Biochemist: What surface does this 63-residue minibinder cover on its target, the carbon-nitrogen hydrolase from Nonomuraea maritima?

The target sequence is: MHERGRLRAGNRLAPLRLPTPAGDVTVGVQLCREIRFPEQWRHLVDAGADVLVYLTYAANPSEPAGVWRSHLISRAAENQRFVLACNVADPLRHCPSMVVSPRGEVLAEAASAAPELLRTTVDVNLTSDWYLGQRRDLSRL

The starting binder is: MKVIDFPLYINEPGKENVYVVQKSSKKMVVIIQLGENEYFQIVLDGDDVYPERKKSSKPLVEN

The two are predicted to dock like this:
Amino acid sequence: MHERGRLRAGNRLAPLRLPTPAGDVTVGVQLCREIRFPEQWRHLVDAGADVLVYLTYAANPSEPAGVWRSHLISRAAENQRFVLACNVADPLRHCPSMVVSPRGEVLAEAASAAPELLRTTVDVNLTSDWYLGQRRDLSRL
Amino acid sequence: MKVIDFPLYINEPGKENVYVVQKSSKKMVVIIQLGENEYFQIVLDGDDVYPERKKSSKPLVEN
């Protein structure tokens, strides 16, 4: 038996709080073209996300190679959060599935466009608010 | 900043706790192990996206 929720368009900027025996883990979810909007990922982090999850089945040969990969790395590094990214096993996909660390290091990346299971260890204690704490009040400009 | 101790258990303590399932269907799945007998997954299936909590010793992972 399992419990199933539903994320709707109106609530995708509310992170999901997951109780665990060791404390809560809060997950932010972004989909498909939302990778293009870093402010949404930052909003989830500001709202308490410890881990960012990205789900897409983007397969389109007209997209520039490597751009999605660069976005995923930047989203992880700029927010100092893990990014768990899942794409389709399709030769035309924009980017392999991958796991990116809070420092922007790719910890696991699909080796091909074939079906593949990525396995990794995430320790949310490796996340940080160091960068976010350095933001300046723009009213002084 | 809140310090959160993430659970360190999967089949082997202190090992893998996240699974990203790349498969050829349009059902995209990311799985997070929450404890010995519980995992959480986020699924994108067509136009639907949904979180699920499941009570199991480990996730069923198929390509």

Structural biologist: It covers a largely hydrophobic face of the target's strands, including Val53, Leu55, Leu84 and Cys86, and the loops beside them. The binder's first strand pairs with the target strand running through Glu116, Leu118 and Thr120. All structures and binding outcomes here are computed, not measured.

Biochemist: The starting binder is our parent sequence. Its Gln22 rests against target Ala89 and Ser97 and hydrogen-bonds to Ser97, Ser112, Ala114 and Glu116. Does Gln22Gly disrupt association?

Structural biologist: Yes, severely, in the prediction. The mutant cannot be placed reliably on the target. Glycine could keep the backbone bond to target Glu116, so losing the side chain's network is the likely problem, perhaps along with a floppier strand.

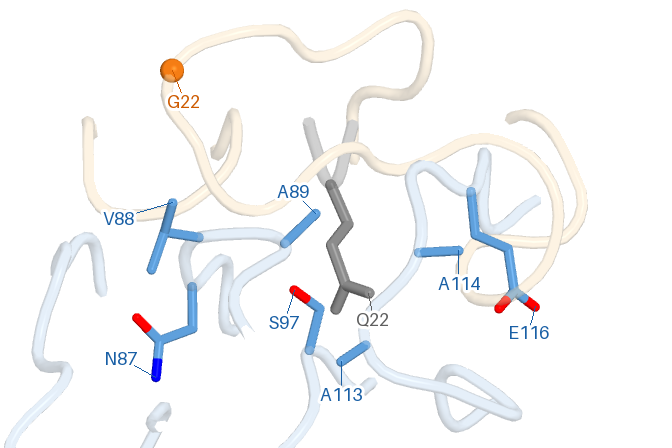
Gln22Gly is laid onto the parent's pose near target Ala89, Ser97 and Ala114, with the old side chain gray, the new residue orange and target residues blue. Throughout, dashed lines are the polar contacts of just the one model drawn; the text goes by what most predictions agree on, which may be fewer bonds.

Biochemist: Gln22Arg puts a long polar side chain into that same network. Should it be considered a gain-of-binding mutant?

Structural biologist: No, predicted binding falls sharply, again with no dependable arrangement. Glutamine's amide both donates and accepts hydrogen bonds, and arginine's larger, charged, donor-only group probably cannot substitute.

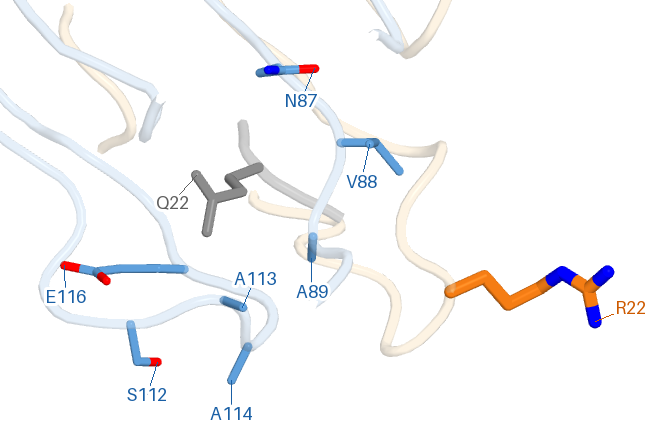
Gln22Arg is laid onto the parent's pose near target Ala89, Ser112 and Ala114.

Biochemist: On the same binder strand, Val20 sits against target Cys86 and Leu118, pairing backbones with the latter. Is Val20Ala favourable or unfavourable?

Structural biologist: Strongly unfavourable, as modelled, and the binding mode becomes uncertain. Alanine probably leaves a hydrophobic gap, and it suits strands less well than valine does.

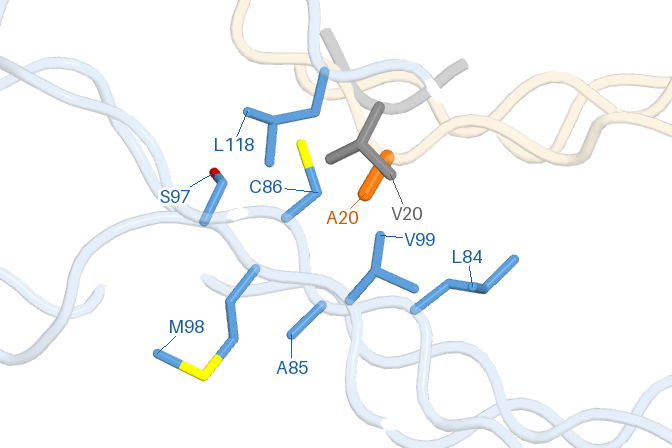
Val20Ala is shown among target Leu84, Cys86 and Leu118.

Biochemist: Phe6, in a binder loop, leans on target Val25 and Val124. Would Phe6Glu hurt the binder's grip?

Structural biologist: No, it is predicted to improve it, and it joins the parent sequence. The glutamate only grazes target Ala22, and binder Asn63 leaves target Pro115. These contacts don't explain the gain.

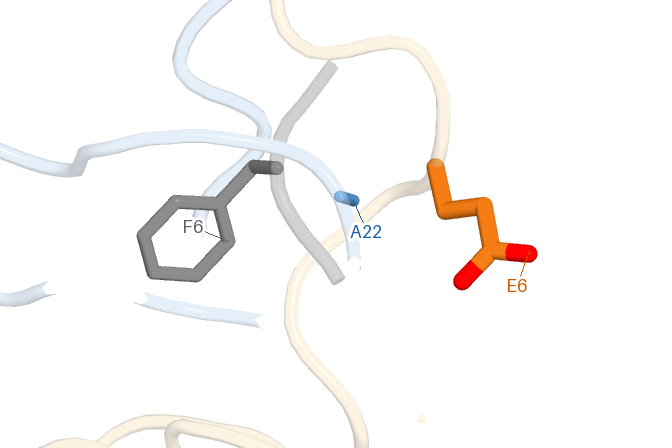
Phe6Glu is shown beside target Ala22, with the old binder laid onto the new pose.

Biochemist: Next come Val20Met, Ser25Tyr and Gly46Ser together. The valine contacts target Cys86 and Leu118, while the two loop residues brush target Val88 and Tyr57, respectively. How would you categorise this mutant?

Structural biologist: Affinity-reducing, by prediction. Methionine additionally reaches target Leu84, Ala85, Met98 and Val99, tyrosine skims Tyr57, and serine has no lasting partner. The binder shifts, and its Glu16 loses a salt bridge to target Arg119. Methionine may be too bulky here, though any of the edits could be responsible.

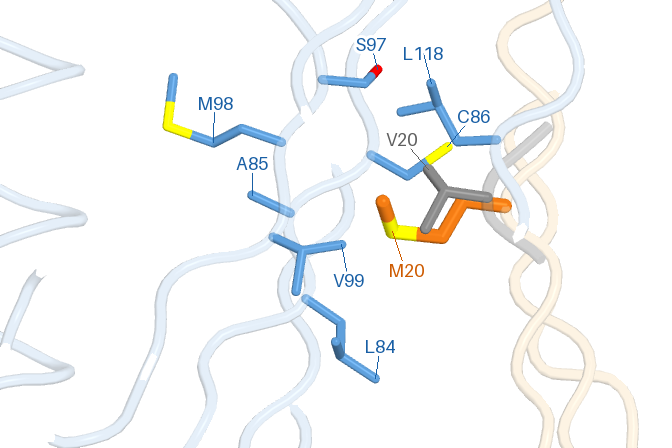
Val20Met is shown among target Leu84, Cys86, Met98, Val99 and Leu118.

Biochemist: The parent sequence still has that salt bridge from its first-strand Glu16 to target Arg119. Does Glu16Tyr disrupt association?

Structural biologist: No, modelled association is promoted, and the edit is carried forward. Tyrosine lies against target Thr20, Val25 and Val124 and pairs backbones with Val122. Its neighbours rearrange: binder Gly14 gains a backbone bond to target Val124, while binder Asn17 loses one to target Thr120. The ring plausibly anchors this stretch on the hydrophobic patch that binder Phe6 once covered.

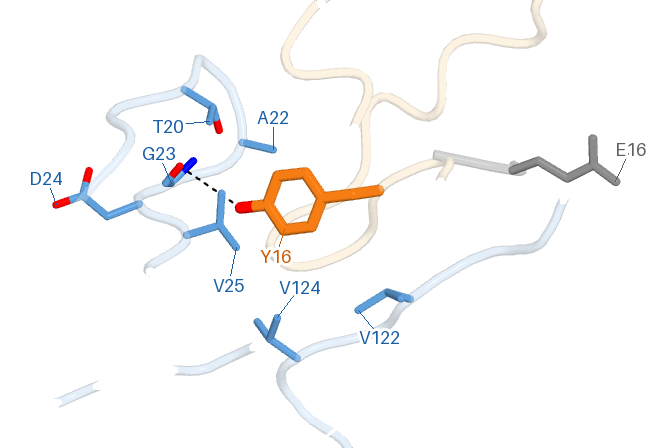
Glu16Tyr is shown near target Thr20, Val25 and Val124, with the old binder laid onto the new pose.

Biochemist: Phe40, on the binder's third strand, touches target Leu18. Does Phe40Leu count as a gain of binding?

Structural biologist: No, the prediction is neutral, and neutral mutants leave the parent sequence unchanged. Leucine still meets target Leu18, suggesting that this contact needs no aromatic ring.

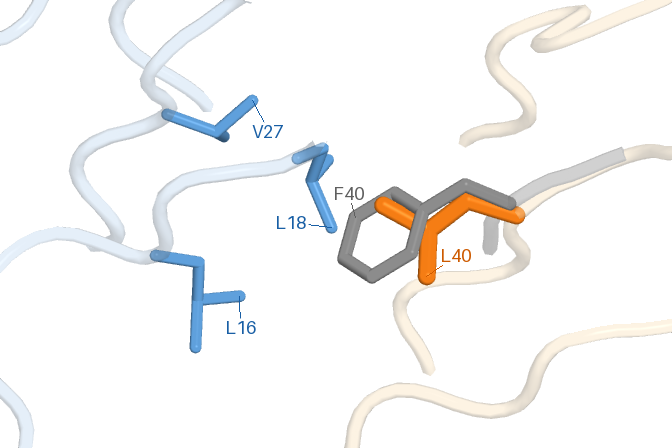
Phe40Leu is shown with target Leu16, Leu18 and Val27.

Biochemist: Binder loop residue Lys23 makes a backbone hydrogen bond with target Ala89. Is Lys23Thr favourable or unfavourable?

Structural biologist: Neither; it looks neutral in the model. The bond persists, presumably because it doesn't involve the side chain.

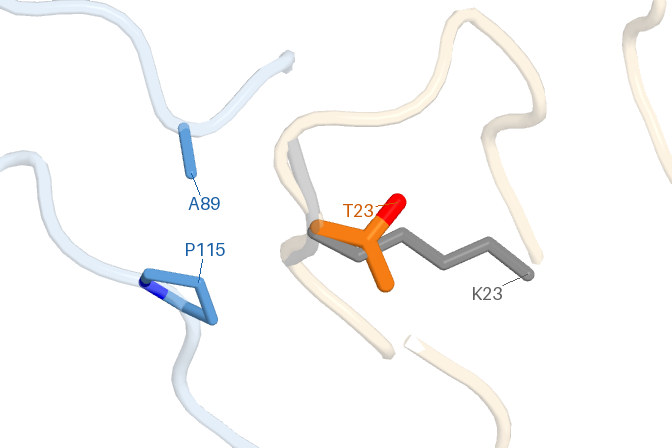
Lys23Thr is shown near target Ala89 and Pro115.

Biochemist: Met28, on the binder's second strand, nestles among target Leu55, Thr56, Cys86, Asn87 and Val88. Would Met28Arg weaken the grip?

Structural biologist: No, binding is expected to hold steady. Arginine touches the same residues, so its aliphatic stem probably stands in for methionine.

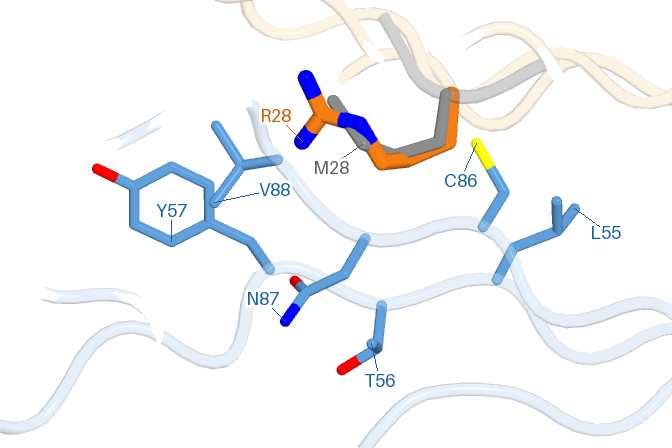
Met28Arg is shown among target Leu55, Thr56, Cys86 and Val88.

Biochemist: Lys15, early in the binder's first strand, lies against target Asp123. Which category fits Lys15Ile?

Structural biologist: Affinity-neutral, as computed. Isoleucine keeps that contact, so the positive charge seems to add little despite the nearby acid.

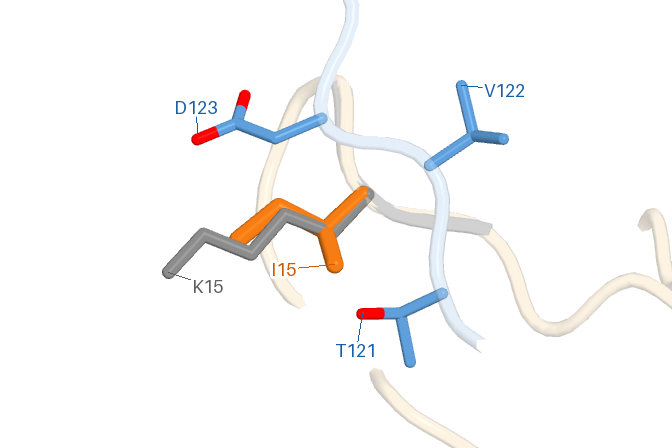
Lys15Ile is shown beside target Thr121, Val122 and Asp123.

Biochemist: In the binder's strands, Ile32 touches target Leu84, Ile42 touches target Val29 and Leu55, and Arg53 hydrogen-bonds to the backbone of target Pro19. Do Ile32Phe, Ile42Tyr and Arg53Glu together disrupt association?

Structural biologist: No, predicted association is essentially unaffected. Phenylalanine reaches target Val27, Val51, Val53 and Leu84, tyrosine meets Leu16, Val27 and Val29, and glutamate makes no stable contact. Broader packing may offset the lost hydrogen bond, but the effects can't be separated.

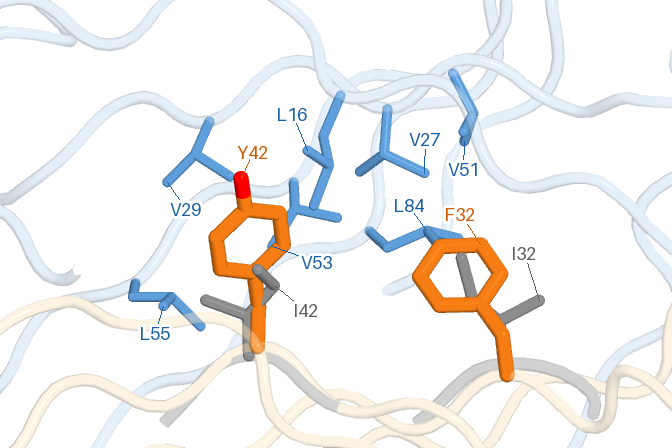
Ile42Tyr and Ile32Phe are shown against target Val27, Val29, Val53 and Leu84.

Biochemist: Take Ile32Tyr alone, replacing the isoleucine on target Leu84. Is that a gain-of-binding mutant?

Structural biologist: No, it loses binding in the prediction. Tyrosine adds target Leu18 and Val27 to its contacts, while binder Val30 loses target Leu55. Burying a hydroxyl among hydrophobic residues may be costly. That would fit the tolerance of phenylalanine, although that came with other edits.

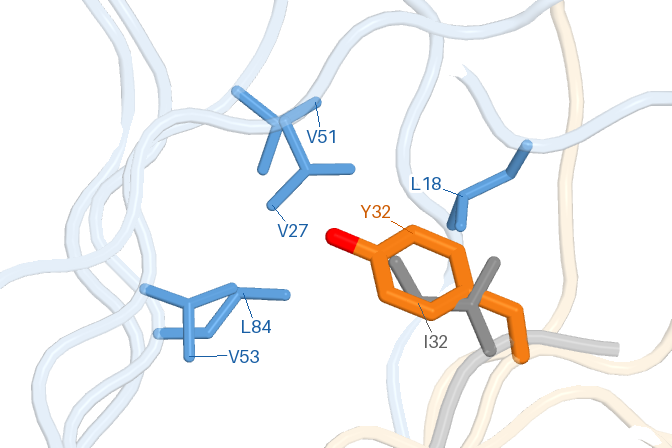
Ile32Tyr is shown among target Leu18, Val27 and Leu84.

Biochemist: Back to binder Lys23 and its backbone bond with target Ala89. Is Lys23Pro favourable or unfavourable?

Structural biologist: Neither; computed binding is about the same. The bond survives although proline has no amide hydrogen, suggesting that the binder supplies the carbonyl.

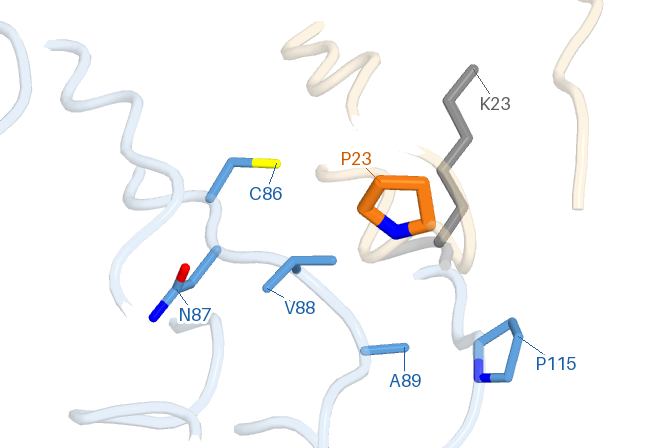
Lys23Pro is shown near target Val88, Ala89 and Pro115.

Biochemist: Would Lys15His, replacing the lysine beside target Asp123, hurt the grip?

Structural biologist: No, it should hold, according to the model. Histidine touches target Thr121 as well as Asp123 without evident benefit, so this position appears permissive.

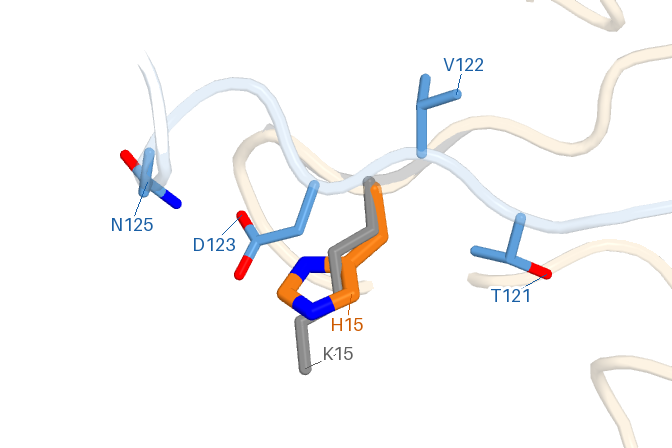
Lys15His is shown with target Thr121, Asp123 and Asn125.

Biochemist: Binder Tyr16 covers target Thr20, Val25 and Val124; binder Val18 meets target Leu84, Thr120 and Val122; and binder Met28 lies between the target's Leu55 and Cys86 segments. Categorise Tyr16Leu, Val18Glu and Met28Tyr together.

Structural biologist: Strongly affinity-reducing, by prediction. Of the old ring's packing partners, leucine keeps only target Val25. Glutamate adds hydrogen bonds to target Thr120 but puts a charge beside Leu84 and Val122. The new tyrosine gains target Tyr57 and gives up Leu55, Thr56 and Cys86. Charge burial and lost packing are both plausible causes, and no single edit can be blamed.

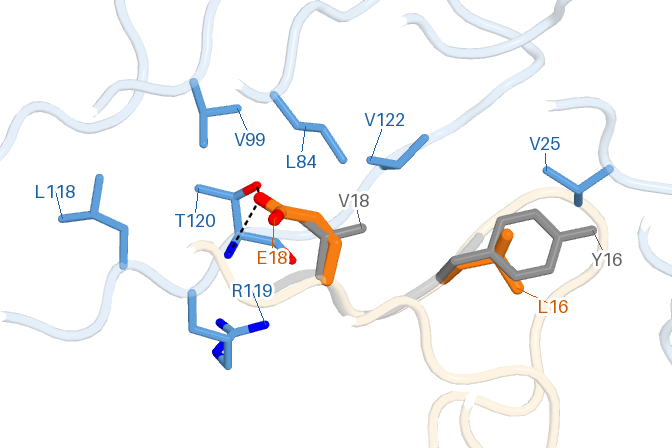
Val18Glu and Tyr16Leu are shown near target Val25, Leu84, Thr120 and Val122.

Biochemist: Pro51, on the binder's fourth strand, contacts target Gly5, Leu7 and Leu16. Does Pro51Ser disrupt association when combined with Lys23Thr, beside target Ala89, and Met28Arg, beside target Leu55 and Cys86?

Structural biologist: No, predicted association is promoted, and all three enter the parent sequence. Serine loses proline's packing but retains a backbone bond to target Gly5, threonine retains its bond to Ala89, and arginine adds Tyr57. Binder Tyr16 also gains a hydrogen bond to target Thr20. The threonine and arginine were each neutral alone, so the gain may come from the serine or from the combination.

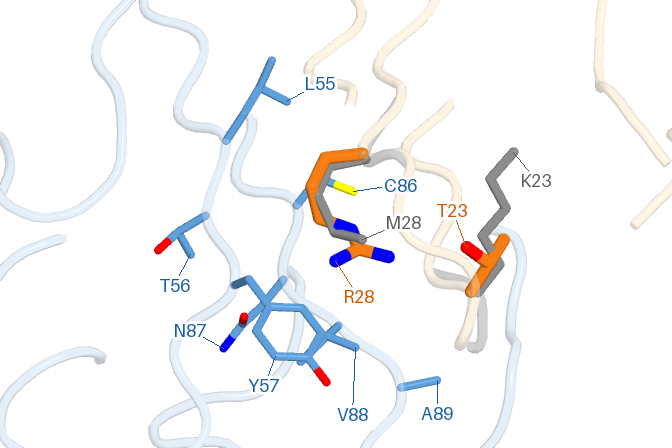
Met28Arg and Lys23Thr are shown with target Leu55, Tyr57, Cys86 and Ala89.

Biochemist: Val3, in the binder's opening loop, has no consistent target partner. Should Val3Lys be considered a gain of binding?

Structural biologist: No, it is computed to be neutral. Lysine finds no partner either, which probably explains why.

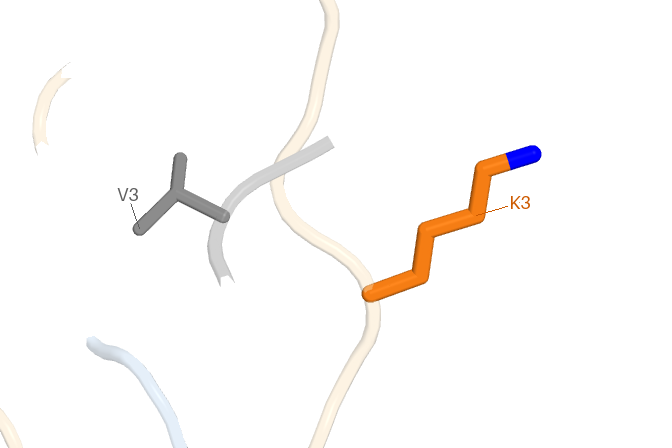
Val3Lys is shown with the old binder laid onto the new pose and no target residue close enough to draw.

Biochemist: Tyr19, on the binder's first strand, rests on target Leu117 and Arg119. Is Tyr19Phe favourable or unfavourable?

Structural biologist: Neither, in the prediction. Both contacts remain, so the hydroxyl looks dispensable.

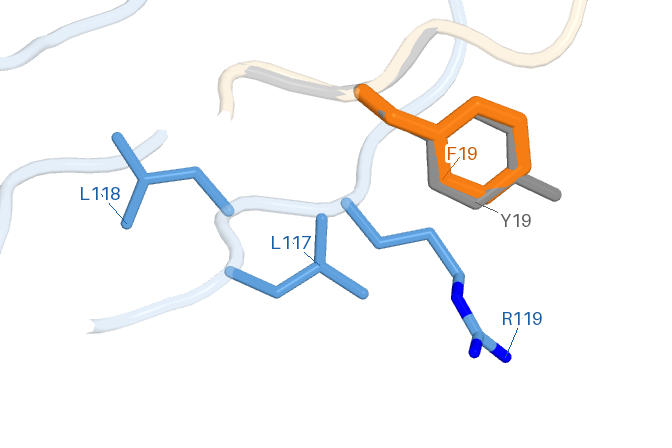
Tyr19Phe is shown beside target Leu117, Leu118 and Arg119.

Biochemist: Binder loop residues Lys2 and Val61 and third-strand Gln41 have no persistent target contacts in the parent sequence. Would Lys2Leu, Gln41Glu and Val61Leu together hurt the grip?

Structural biologist: No, modelled binding holds steady. Binder Leu2 reaches target Pro115 and Glu116, binder Leu61 reaches target Leu117, and the glutamate stays unengaged. These peripheral contacts may be worth little, or be offset by binder Arg53 losing its backbone bond to target Glu3.

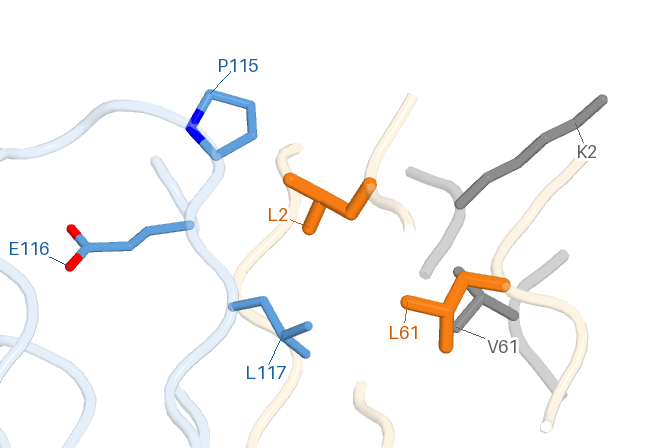
Lys2Leu and Val61Leu are shown near target Pro115, Glu116 and Leu117.

Biochemist: Which design comes out best overall?

Structural biologist: The one carrying Phe6Glu, Glu16Tyr, Lys23Thr, Met28Arg and Pro51Ser. It is predicted to bind far better than the start, with a confidently modelled interface.

Its sequence is: MKVIDEPLYINEPGKYNVYVVQTSSKKRVVIIQLGENEYFQIVLDGDDVYSERKKSSKPLVEN

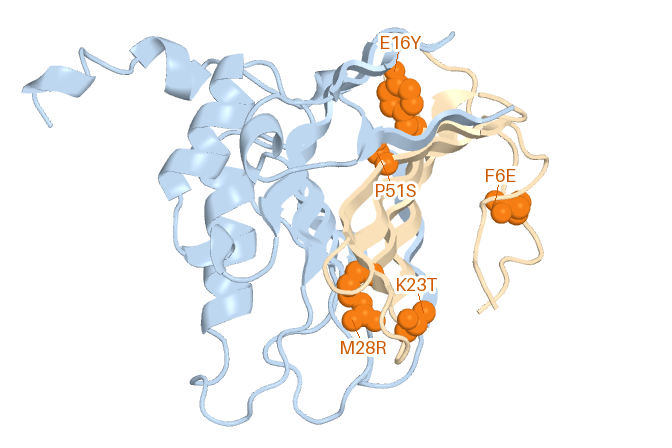
The whole final complex is shown with the target pale blue, the binder pale orange and the side chains that differ from the start as orange spheres.

Biochemist: So what does this target want from a binder?

Structural biologist: The predictions favour a binder strand paired along target Glu116 to Val122. On that strand they favour glutamine at 22 for its hydrogen bonds, a compact valine at 20, and tyrosine at 16 over target Thr20, Val25 and Val124. Binder Val18, Val30 and Ile42 cover the hydrophobic face, though none is tested alone, and a long, flexible methionine or arginine suits position 28. Glutamate is preferred to phenylalanine at 6, for unclear reasons, while serine at 51 is supported only in combination. Binder positions 3, 15, 19, 23 and 40 tolerate the replacements tried.

The predictions argue against glycine or arginine at 22, alanine at 20 and tyrosine at 32. With less certainty, since those edits come in groups, they also discourage extra bulk at 20 and a charge at 18.